# A minibinder against a Bacteroidota RNA-binding S4 domain-containing protein

The target was an RNA-binding S4 domain-containing protein from Bacteroidota.

Target sequence: MLEGDKVRIDKWLWAVRIFKTRSLAAEACNKGHVKIGDIPVKASREVRLGEVIKVRLAPIERQYRVKELTDKRMSAPLAVNFVEDITPQEQFDLLNAARAYGFEYREKGSGRPTKRDRRMIDRMKNYEED

Starting minibinder: PTDEMIMYKVALALVKLAGDDEDVAESIFDFFEGEAKRQIRENRGDREKVRRLKDVLRRMKERRREYRRRMRQ

Predicted structure:
Amino acid sequence: MLEGDKVRIDKWLWAVRIFKTRSLAAEACNKGHVKIGDIPVKASREVRLGEVIKVRLAPIERQYRVKELTDKRMSAPLAVNFVEDITPQEQFDLLNAARAYGFEYREKGSGRPTKRDRRMIDRMKNYEED
Amino acid sequence: PTDEMIMYKVALALVKLAGDDEDVAESIFDFFEGEAKRQIRENRGDREKVRRLKDVLRRMKERRREYRRRMRQ
């Protein structure tokens, strides 16, 4: 396997499915919502193996370790080989507490979920029991 | 801590994580102020709970003003 392959952070974040589109990943970088070493990075910043990336995915901040480089978007099952979610449990506890009150945050401009999207969400909630 | 105070602390923790992202912070304030108002309406017969909810709502509005002041500086 070749070392030194270069990939921009906006493309990598999209490739491993942290963002739905590369444009959204780049916008997050431009807004200072993507950080390495607590320093906001530009969308053109090249990702390196082993780096820890903090990504503000409202309402919480996620933390990811780079396991492998890639510039091709992949399925969610495959992405776990390239990125490790190391988000502190406290973030998920906070999110769950907020959800118990009914809080759901949507990105500005995302629109309301369609009937199809809601059915998918409901199915996922019911599926995980096994 | 009371259920009402826990709700307040959850809201503030989320606002802290939002940092300078005004859209996120305002969404959090809108939601939890609305939730406090809804619970006041749903619990009209419980004087102590309504008193605690009104206190939480007042505190949240004060924190919202402080947040907005910081964003202007």

All structures and binding outcomes described here were predicted by computation, and none has been measured.

## The first helix and the loop beyond it

The first mutant changed the binder's Leu14 to Val and Asp21 to Ser. Leu14, on the first helix, rested against target Pro59, Leu94 and Phe103, while Asp21, in the following loop, grazed target His33 and Arg56. The prediction was that this mutant might well bind less tightly than the starting design, which remained the current lead. No reliable placement emerged, but valine may have been too short to reach leucine's partners.

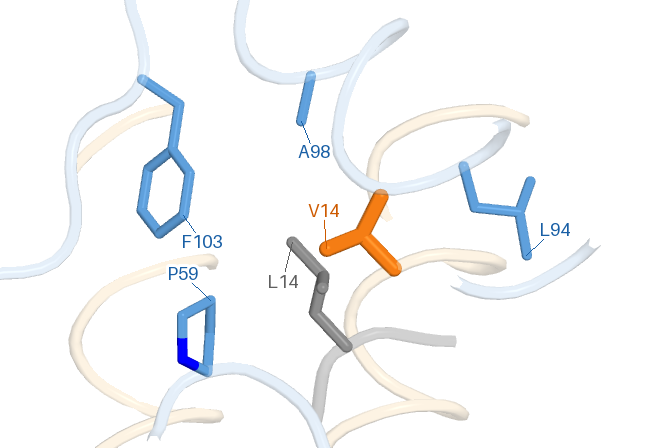
Leu14 to Val near target Pro59, Leu94, Ala98 and Phe103, with the old side chain gray, the new one orange and target residues blue. Throughout, dashed lines are the polar contacts of just the one model drawn; a bond that most other predictions lack is treated as absent in the text.

Next came Ile6 to Trp with Met7 to Phe. Both sat early in the first helix, where Met7 lay against target Tyr101 and Ile6 only brushed it. In the model, the pair seemed to hurt binding badly. The binder found no convincing position, perhaps because two large rings crowded the tyrosine.

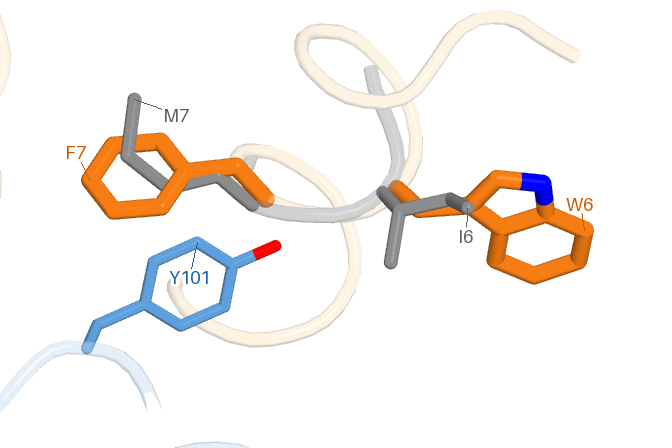
Ile6 to Trp and Met7 to Phe, overlaid on the earlier pose beside target Tyr101.

Met7 to Ile and Asp21 to Gln altered the binder's contact with target Tyr101 and its slight touch on target His33 and Arg56. The modeling suggested that they greatly loosened binding. There was no dependable structure to inspect, though a branched isoleucine might follow the tyrosine ring less well than a flexible methionine.

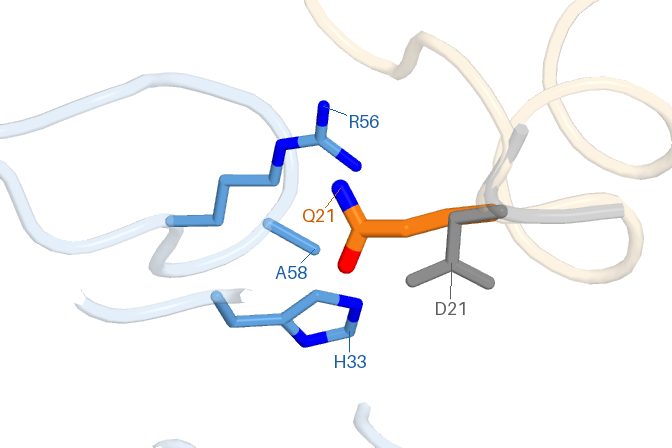
Asp21 to Gln near target His33, Arg56 and Ala58.

Leu14 to Ile was made alone, in the spot bounded by target Pro59, Leu94 and Phe103. With this substitution, binding was expected to be far poorer. The binder could not be placed with confidence. Since the two residues are equal in size and similarly hydrophobic, shape probably mattered: isoleucine branches next to the backbone, leucine one carbon farther out.

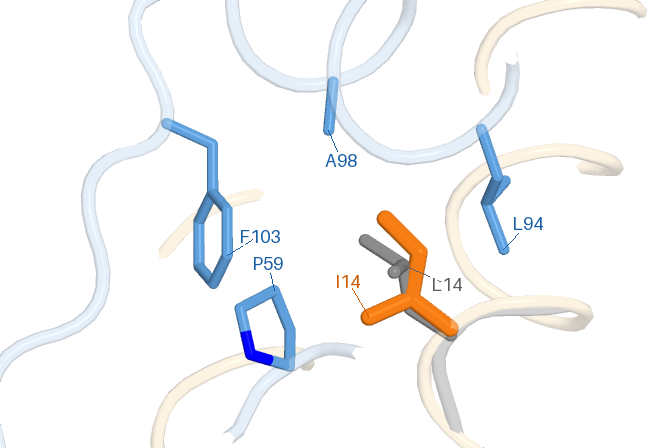
Leu14 to Ile, overlaid on the earlier pose among target Pro59, Leu94, Ala98 and Phe103.

Leu14 to Phe changed the same hydrophobic contact and came with Ala18 to Lys, at a binder residue that made a backbone hydrogen bond with target Arg56. Put simply, this mutant was predicted to stick much less tightly. Its position was uncertain. The ring may have been too bulky, and the lysine could have been repelled by the arginine.

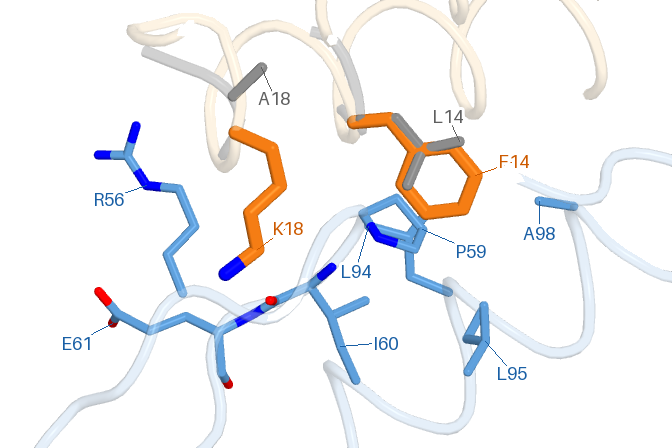
Leu14 to Phe and Ala18 to Lys, overlaid on the earlier pose near target Arg56, Pro59, Ile60 and Leu94.

## Around the target's Tyr101 and Phe103

Gln39 to Arg changed a residue on the binder's second helix that only just reached target Tyr101. By the calculation, it likely favored complex formation, and this mutant became the current lead. Arg39 now lay against the tyrosine, and the binder's Asp3 gained a hydrogen bond to the same residue. Arginine's long chain and flat, charged tip suit an aromatic ring, which plausibly explained the gain.

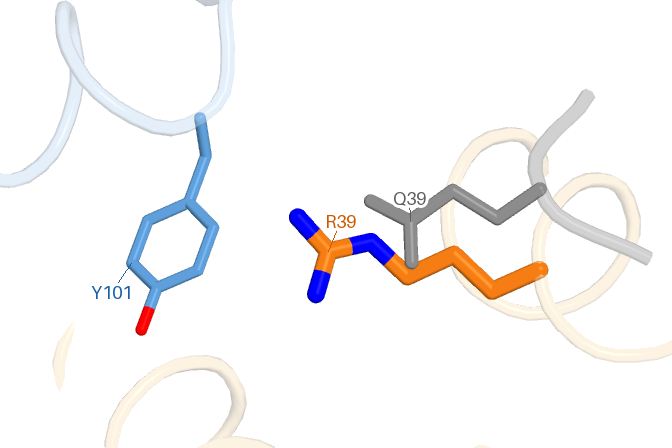
Gln39 to Arg beside target Tyr101.

With Arg39 carried forward, the next mutant combined Ile6 to Val and Met7 to Glu. Ile6 still skimmed target Tyr101, while Met7 both leaned on it and made a backbone hydrogen bond with it. The model indicated that this mutant might well bind far less tightly than the current lead. No trustworthy arrangement resulted; putting a carboxylate where methionine had covered the ring was a plausible cause.

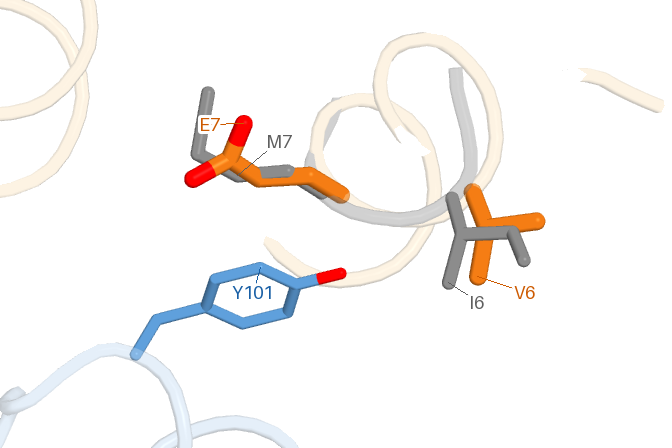
Ile6 to Val and Met7 to Glu, overlaid on the earlier pose beside target Tyr101.

Val24 to Ala and Phe31 to Leu both fell on the second helix. Val24 had touched target Ala58 and Tyr105, and Phe31 had lain across target Tyr101, Gly102 and Phe103. Together they seemed to hurt predicted binding severely. No clear complex emerged, possibly because trimming both side chains removed too much nonpolar surface.

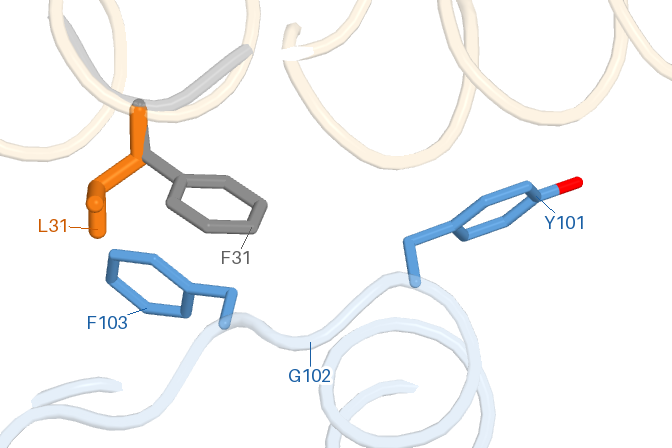
Phe31 to Leu, overlaid on the earlier pose beside target Tyr101, Gly102 and Phe103.

Leu14 to Ala was paired with Arg39 to Met, changing the residue amid target Pro59, Leu94 and Phe103 and the one against target Tyr101. With both made, binding was expected to be much poorer. The binder had no settled position. Alanine presumably left a gap, although the loss of the arginine could also have contributed.

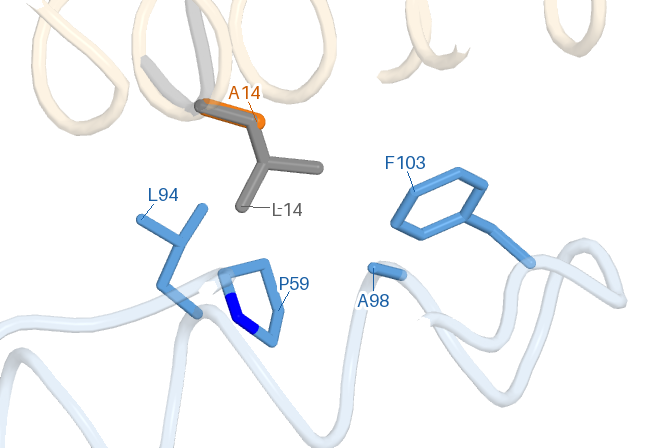
Leu14 to Ala, overlaid on the earlier pose among target Pro59, Leu94, Ala98 and Phe103.

Phe31 to Gln, on its own, replaced the ring spanning target Tyr101, Gly102 and Phe103. The modeled complex suggested that it loosened binding. Gln31 contacted target Phe103 and Glu104 and hydrogen-bonded to the latter's backbone, but the binder shifted. Its Ile6 and Val10 moved onto target Tyr101, and its Met7 reached target Phe103 while losing the backbone bond with Tyr101. Binder Leu14 and Val24 also came away from target Pro59 and Ala58, respectively, and those losses may have outweighed the gains.

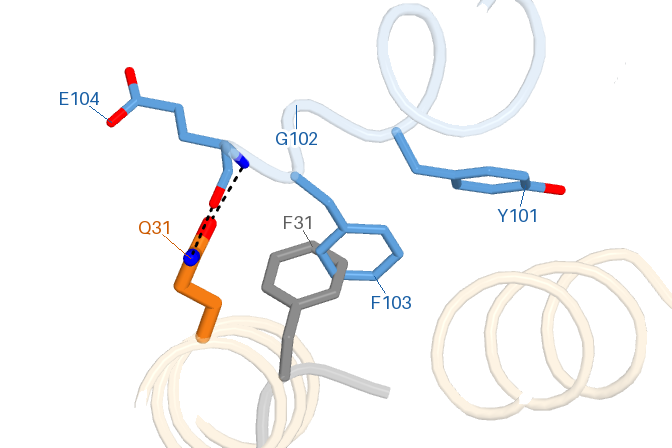
Phe31 to Gln beside target Tyr101, Gly102, Phe103 and Glu104.

Asp21 to Ser returned, this time with Ile28 to Pro. The binder's Asp21 had been in glancing contact with target His33 and Arg56, and its Ile28 had sat against target Phe103. In short, the mutant was predicted to stick far less tightly. No credible placement was found. Proline lacks the amide hydrogen that a helix needs, so distortion of the second helix was the likelier cause.

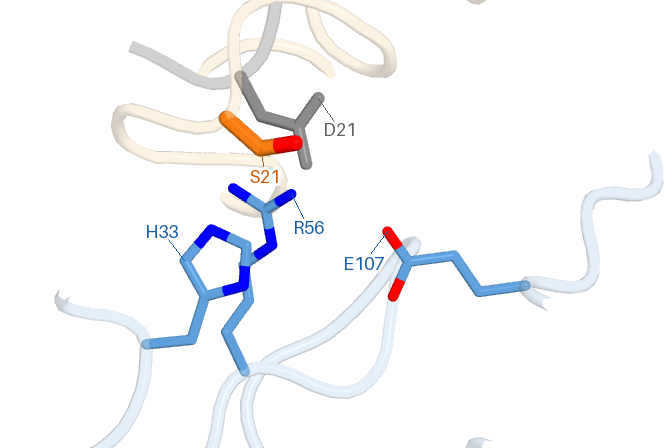
Asp21 to Ser, overlaid on the earlier pose near target His33, Arg56 and Glu107.

## Near the target's Leu94, Arg56 and Tyr105

Ile6 to Arg and Ala13 to Gln put long polar side chains on the first helix, where Ile6 had grazed target Tyr101 and Ala13 had met target Leu94. As computed, the pair likely favored complex formation, and both joined Arg39 in the current lead. Arg6 and Gln13 kept much the same contacts as their predecessors. Elsewhere, binder Asp20 gained a salt bridge with target Arg56, while binder Val10 left target Ala97. The bridge may have helped, but neither substitution could be credited separately.

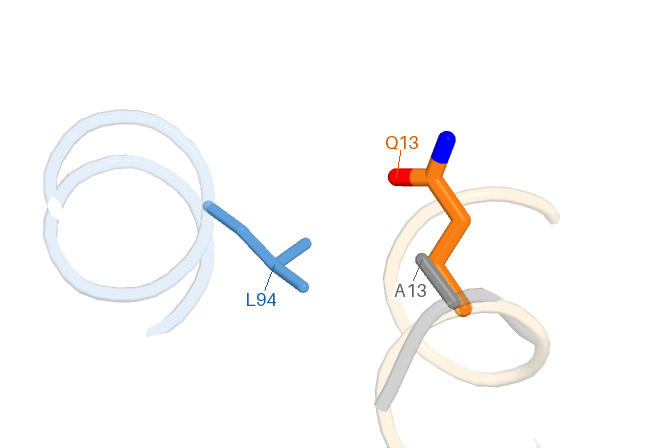
Ala13 to Gln beside target Leu94.

Ser27 to Asp and Glu35 to Met followed on the second helix, where Ser27 had rested on target Tyr105 and Glu35 had scarcely reached target Tyr101. This mutant, the model suggested, might well bind less tightly than the current lead. Met35 settled against Tyr101 and binder Leu17 against target Ile60, but binder Arg39 lost its place on Tyr101, and Asp27 only skimmed target Phe103 and Tyr105. Methionine may have displaced a more useful partner from the tyrosine.

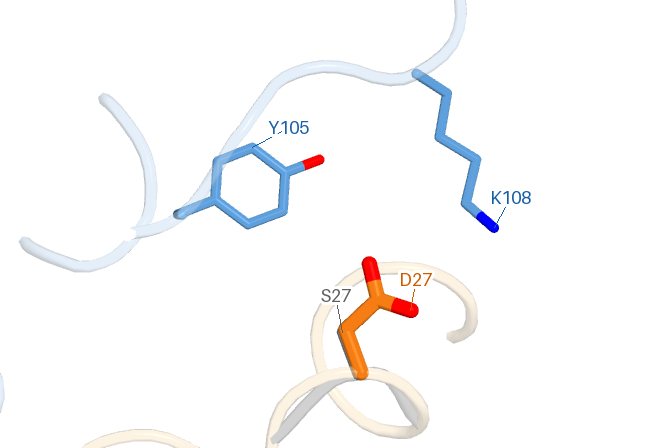
Ser27 to Asp near target Tyr105 and Lys108, with the old binder overlaid on the new pose.

Val24 to Asp placed a charge where the binder had touched target Ala58 and Tyr105. It seemed not to matter for predicted binding and was not kept. Asp24 formed a salt bridge with target Arg56, but binder Asp20 and Ala18 lost their bonds to that arginine, and binder Ser27 left Tyr105. Binder Asp3 and Leu17 gained contacts with target Tyr101 and Ile60, respectively. The exchanges apparently cancelled.

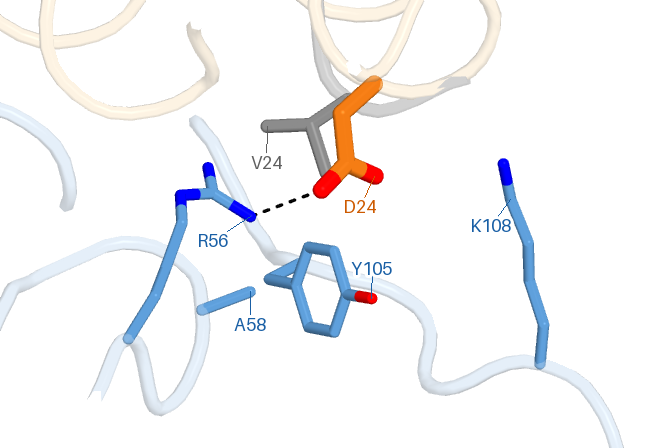
Val24 to Asp among target Arg56, Ala58, Tyr105 and Lys108.

Met7 to Ile and Ile28 to Asp changed binder residues lying against target Tyr101 and Phe103, respectively. The modeling suggested much looser binding than for the current lead. It gave no firm geometry, but burying a carboxylate against phenylalanine would probably be costly, and the loss of methionine could have added to that.

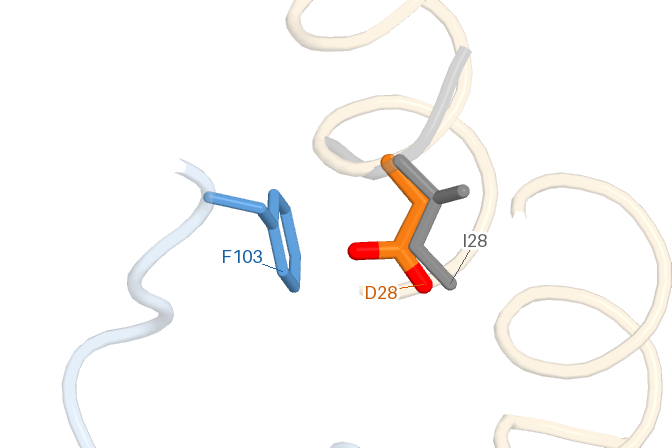
Ile28 to Asp, overlaid on the earlier pose beside target Phe103.

Leu14 to Tyr was a single substitution at the binder's contact with target Pro59, Leu94 and Phe103. With it, binding was expected to be far poorer. Again the binder could not be reliably positioned. Smaller, differently branched and aromatic replacements had all fared worse, some alongside other changes, which pointed to a site closely fitted to leucine.

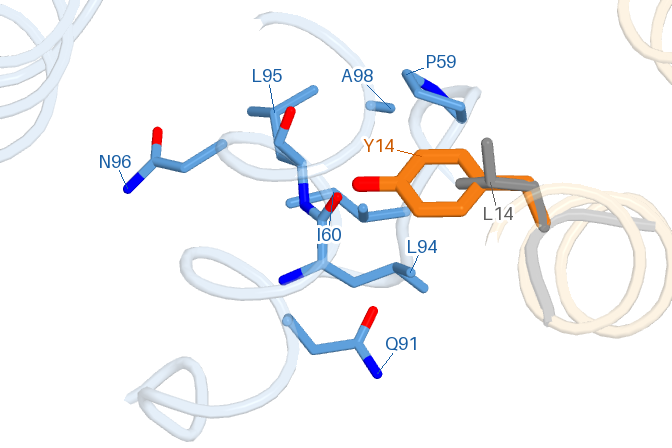
Leu14 to Tyr, overlaid on the earlier pose near target Pro59, Ile60, Gln91, Leu94 and Ala98.

## The third and second helices

Glu62 to Arg reversed a charge on the binder's third helix, at a residue with no lasting target contact. Put simply, the mutant was predicted to stick about as before, and the current lead stayed. Arg62 made no consistent contact either, presumably because it lay too far from the interface.

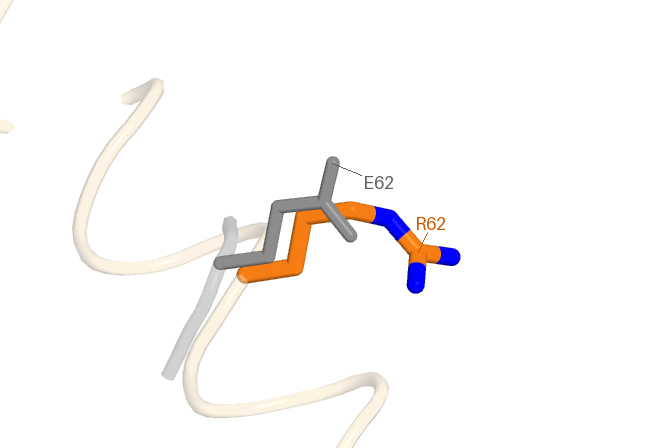
Glu62 to Arg, with no target residue near enough to draw.

Ser27 to Asp and Phe31 to Gln were then combined on the second helix, replacing the serine against target Tyr105 and the ring over target Tyr101, Gly102 and Phe103. In the prediction, they likely favored complex formation, and the mutant became the current lead. Gln31 lay against Phe103 and hydrogen-bonded to the backbone of target Glu104, while Asp27 lightly touched Phe103, Glu104 and Tyr105. Binder Asp3 added packing and a backbone hydrogen bond with Tyr101, and binder Val10 regained target Ala97.

A glutamine amide suits an exposed loop backbone, yet Gln31 had made that same bond when it fared worse alone. The difference could have come from Asp27, or from Arg6 and Gln13, acquired in between; the contacts did not settle which.

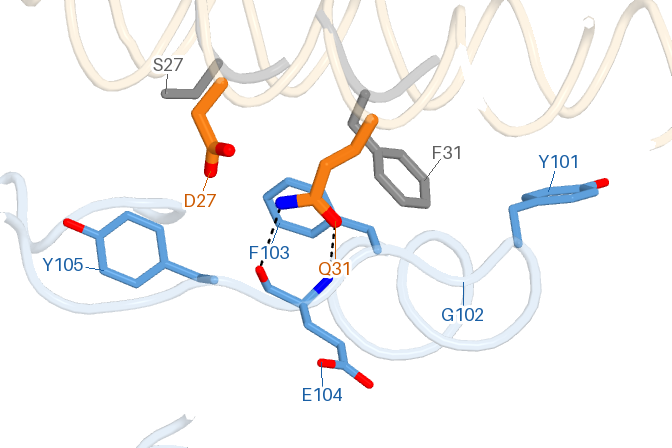
Ser27 to Asp and Phe31 to Gln beside target Tyr101, Gly102, Phe103, Glu104 and Tyr105.

## The interface as a whole

That mutant was the best design overall, with a confidently modeled interface and far better predicted binding than the start. It carried Ile6 to Arg, Ala13 to Gln, Ser27 to Asp, Phe31 to Gln and Gln39 to Arg.

Final minibinder: PTDEMRMYKVALQLVKLAGDDEDVAEDIFDQFEGEAKRRIRENRGDREKVRRLKDVLRRMKERRREYRRRMRQ

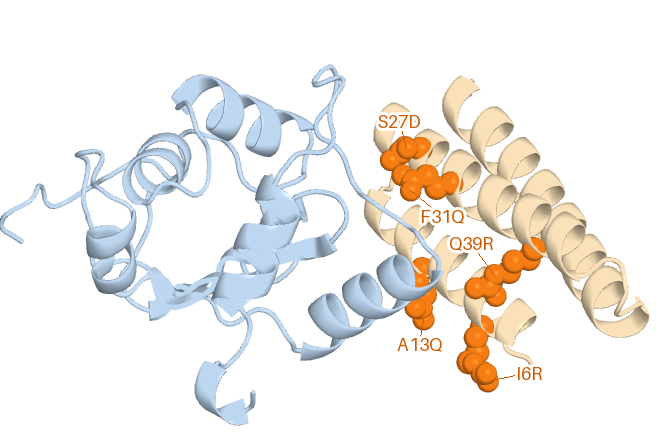
The final complex, with the target pale blue, the binder pale orange and side chains that differ from the start as orange spheres.

The predictions favored keeping a hydrophobic center, with the binder's Val10, Leu14, Ile28 and Phe32 covering target Leu94, Ala97, Ala98 and Phe103. The evidence was strongest for leucine at position 14; Val10 and Phe32 were never varied. Target Tyr101 was surrounded by binder Asp3, Met7, Phe32, Glu35 and Arg39. Arginine was preferred to glutamine at 39, and every mutant lacking Met7 fared far worse, although each carried a second change.

Around that center, the predictions favored polar side chains, adopted in pairs: Arg6 with Gln13, and Asp27 with Gln31, which reached the backbone of target Glu104. The binder's acidic Asp20 and Asp23 met target Arg56 and Lys108, respectively, and its position 24 accepted either valine or aspartate. The changes to avoid, on these predictions, were reshaping Leu14 and, less certainly, replacing Met7, putting proline or aspartate at 28, or trimming the side chains at 24 and 31 together.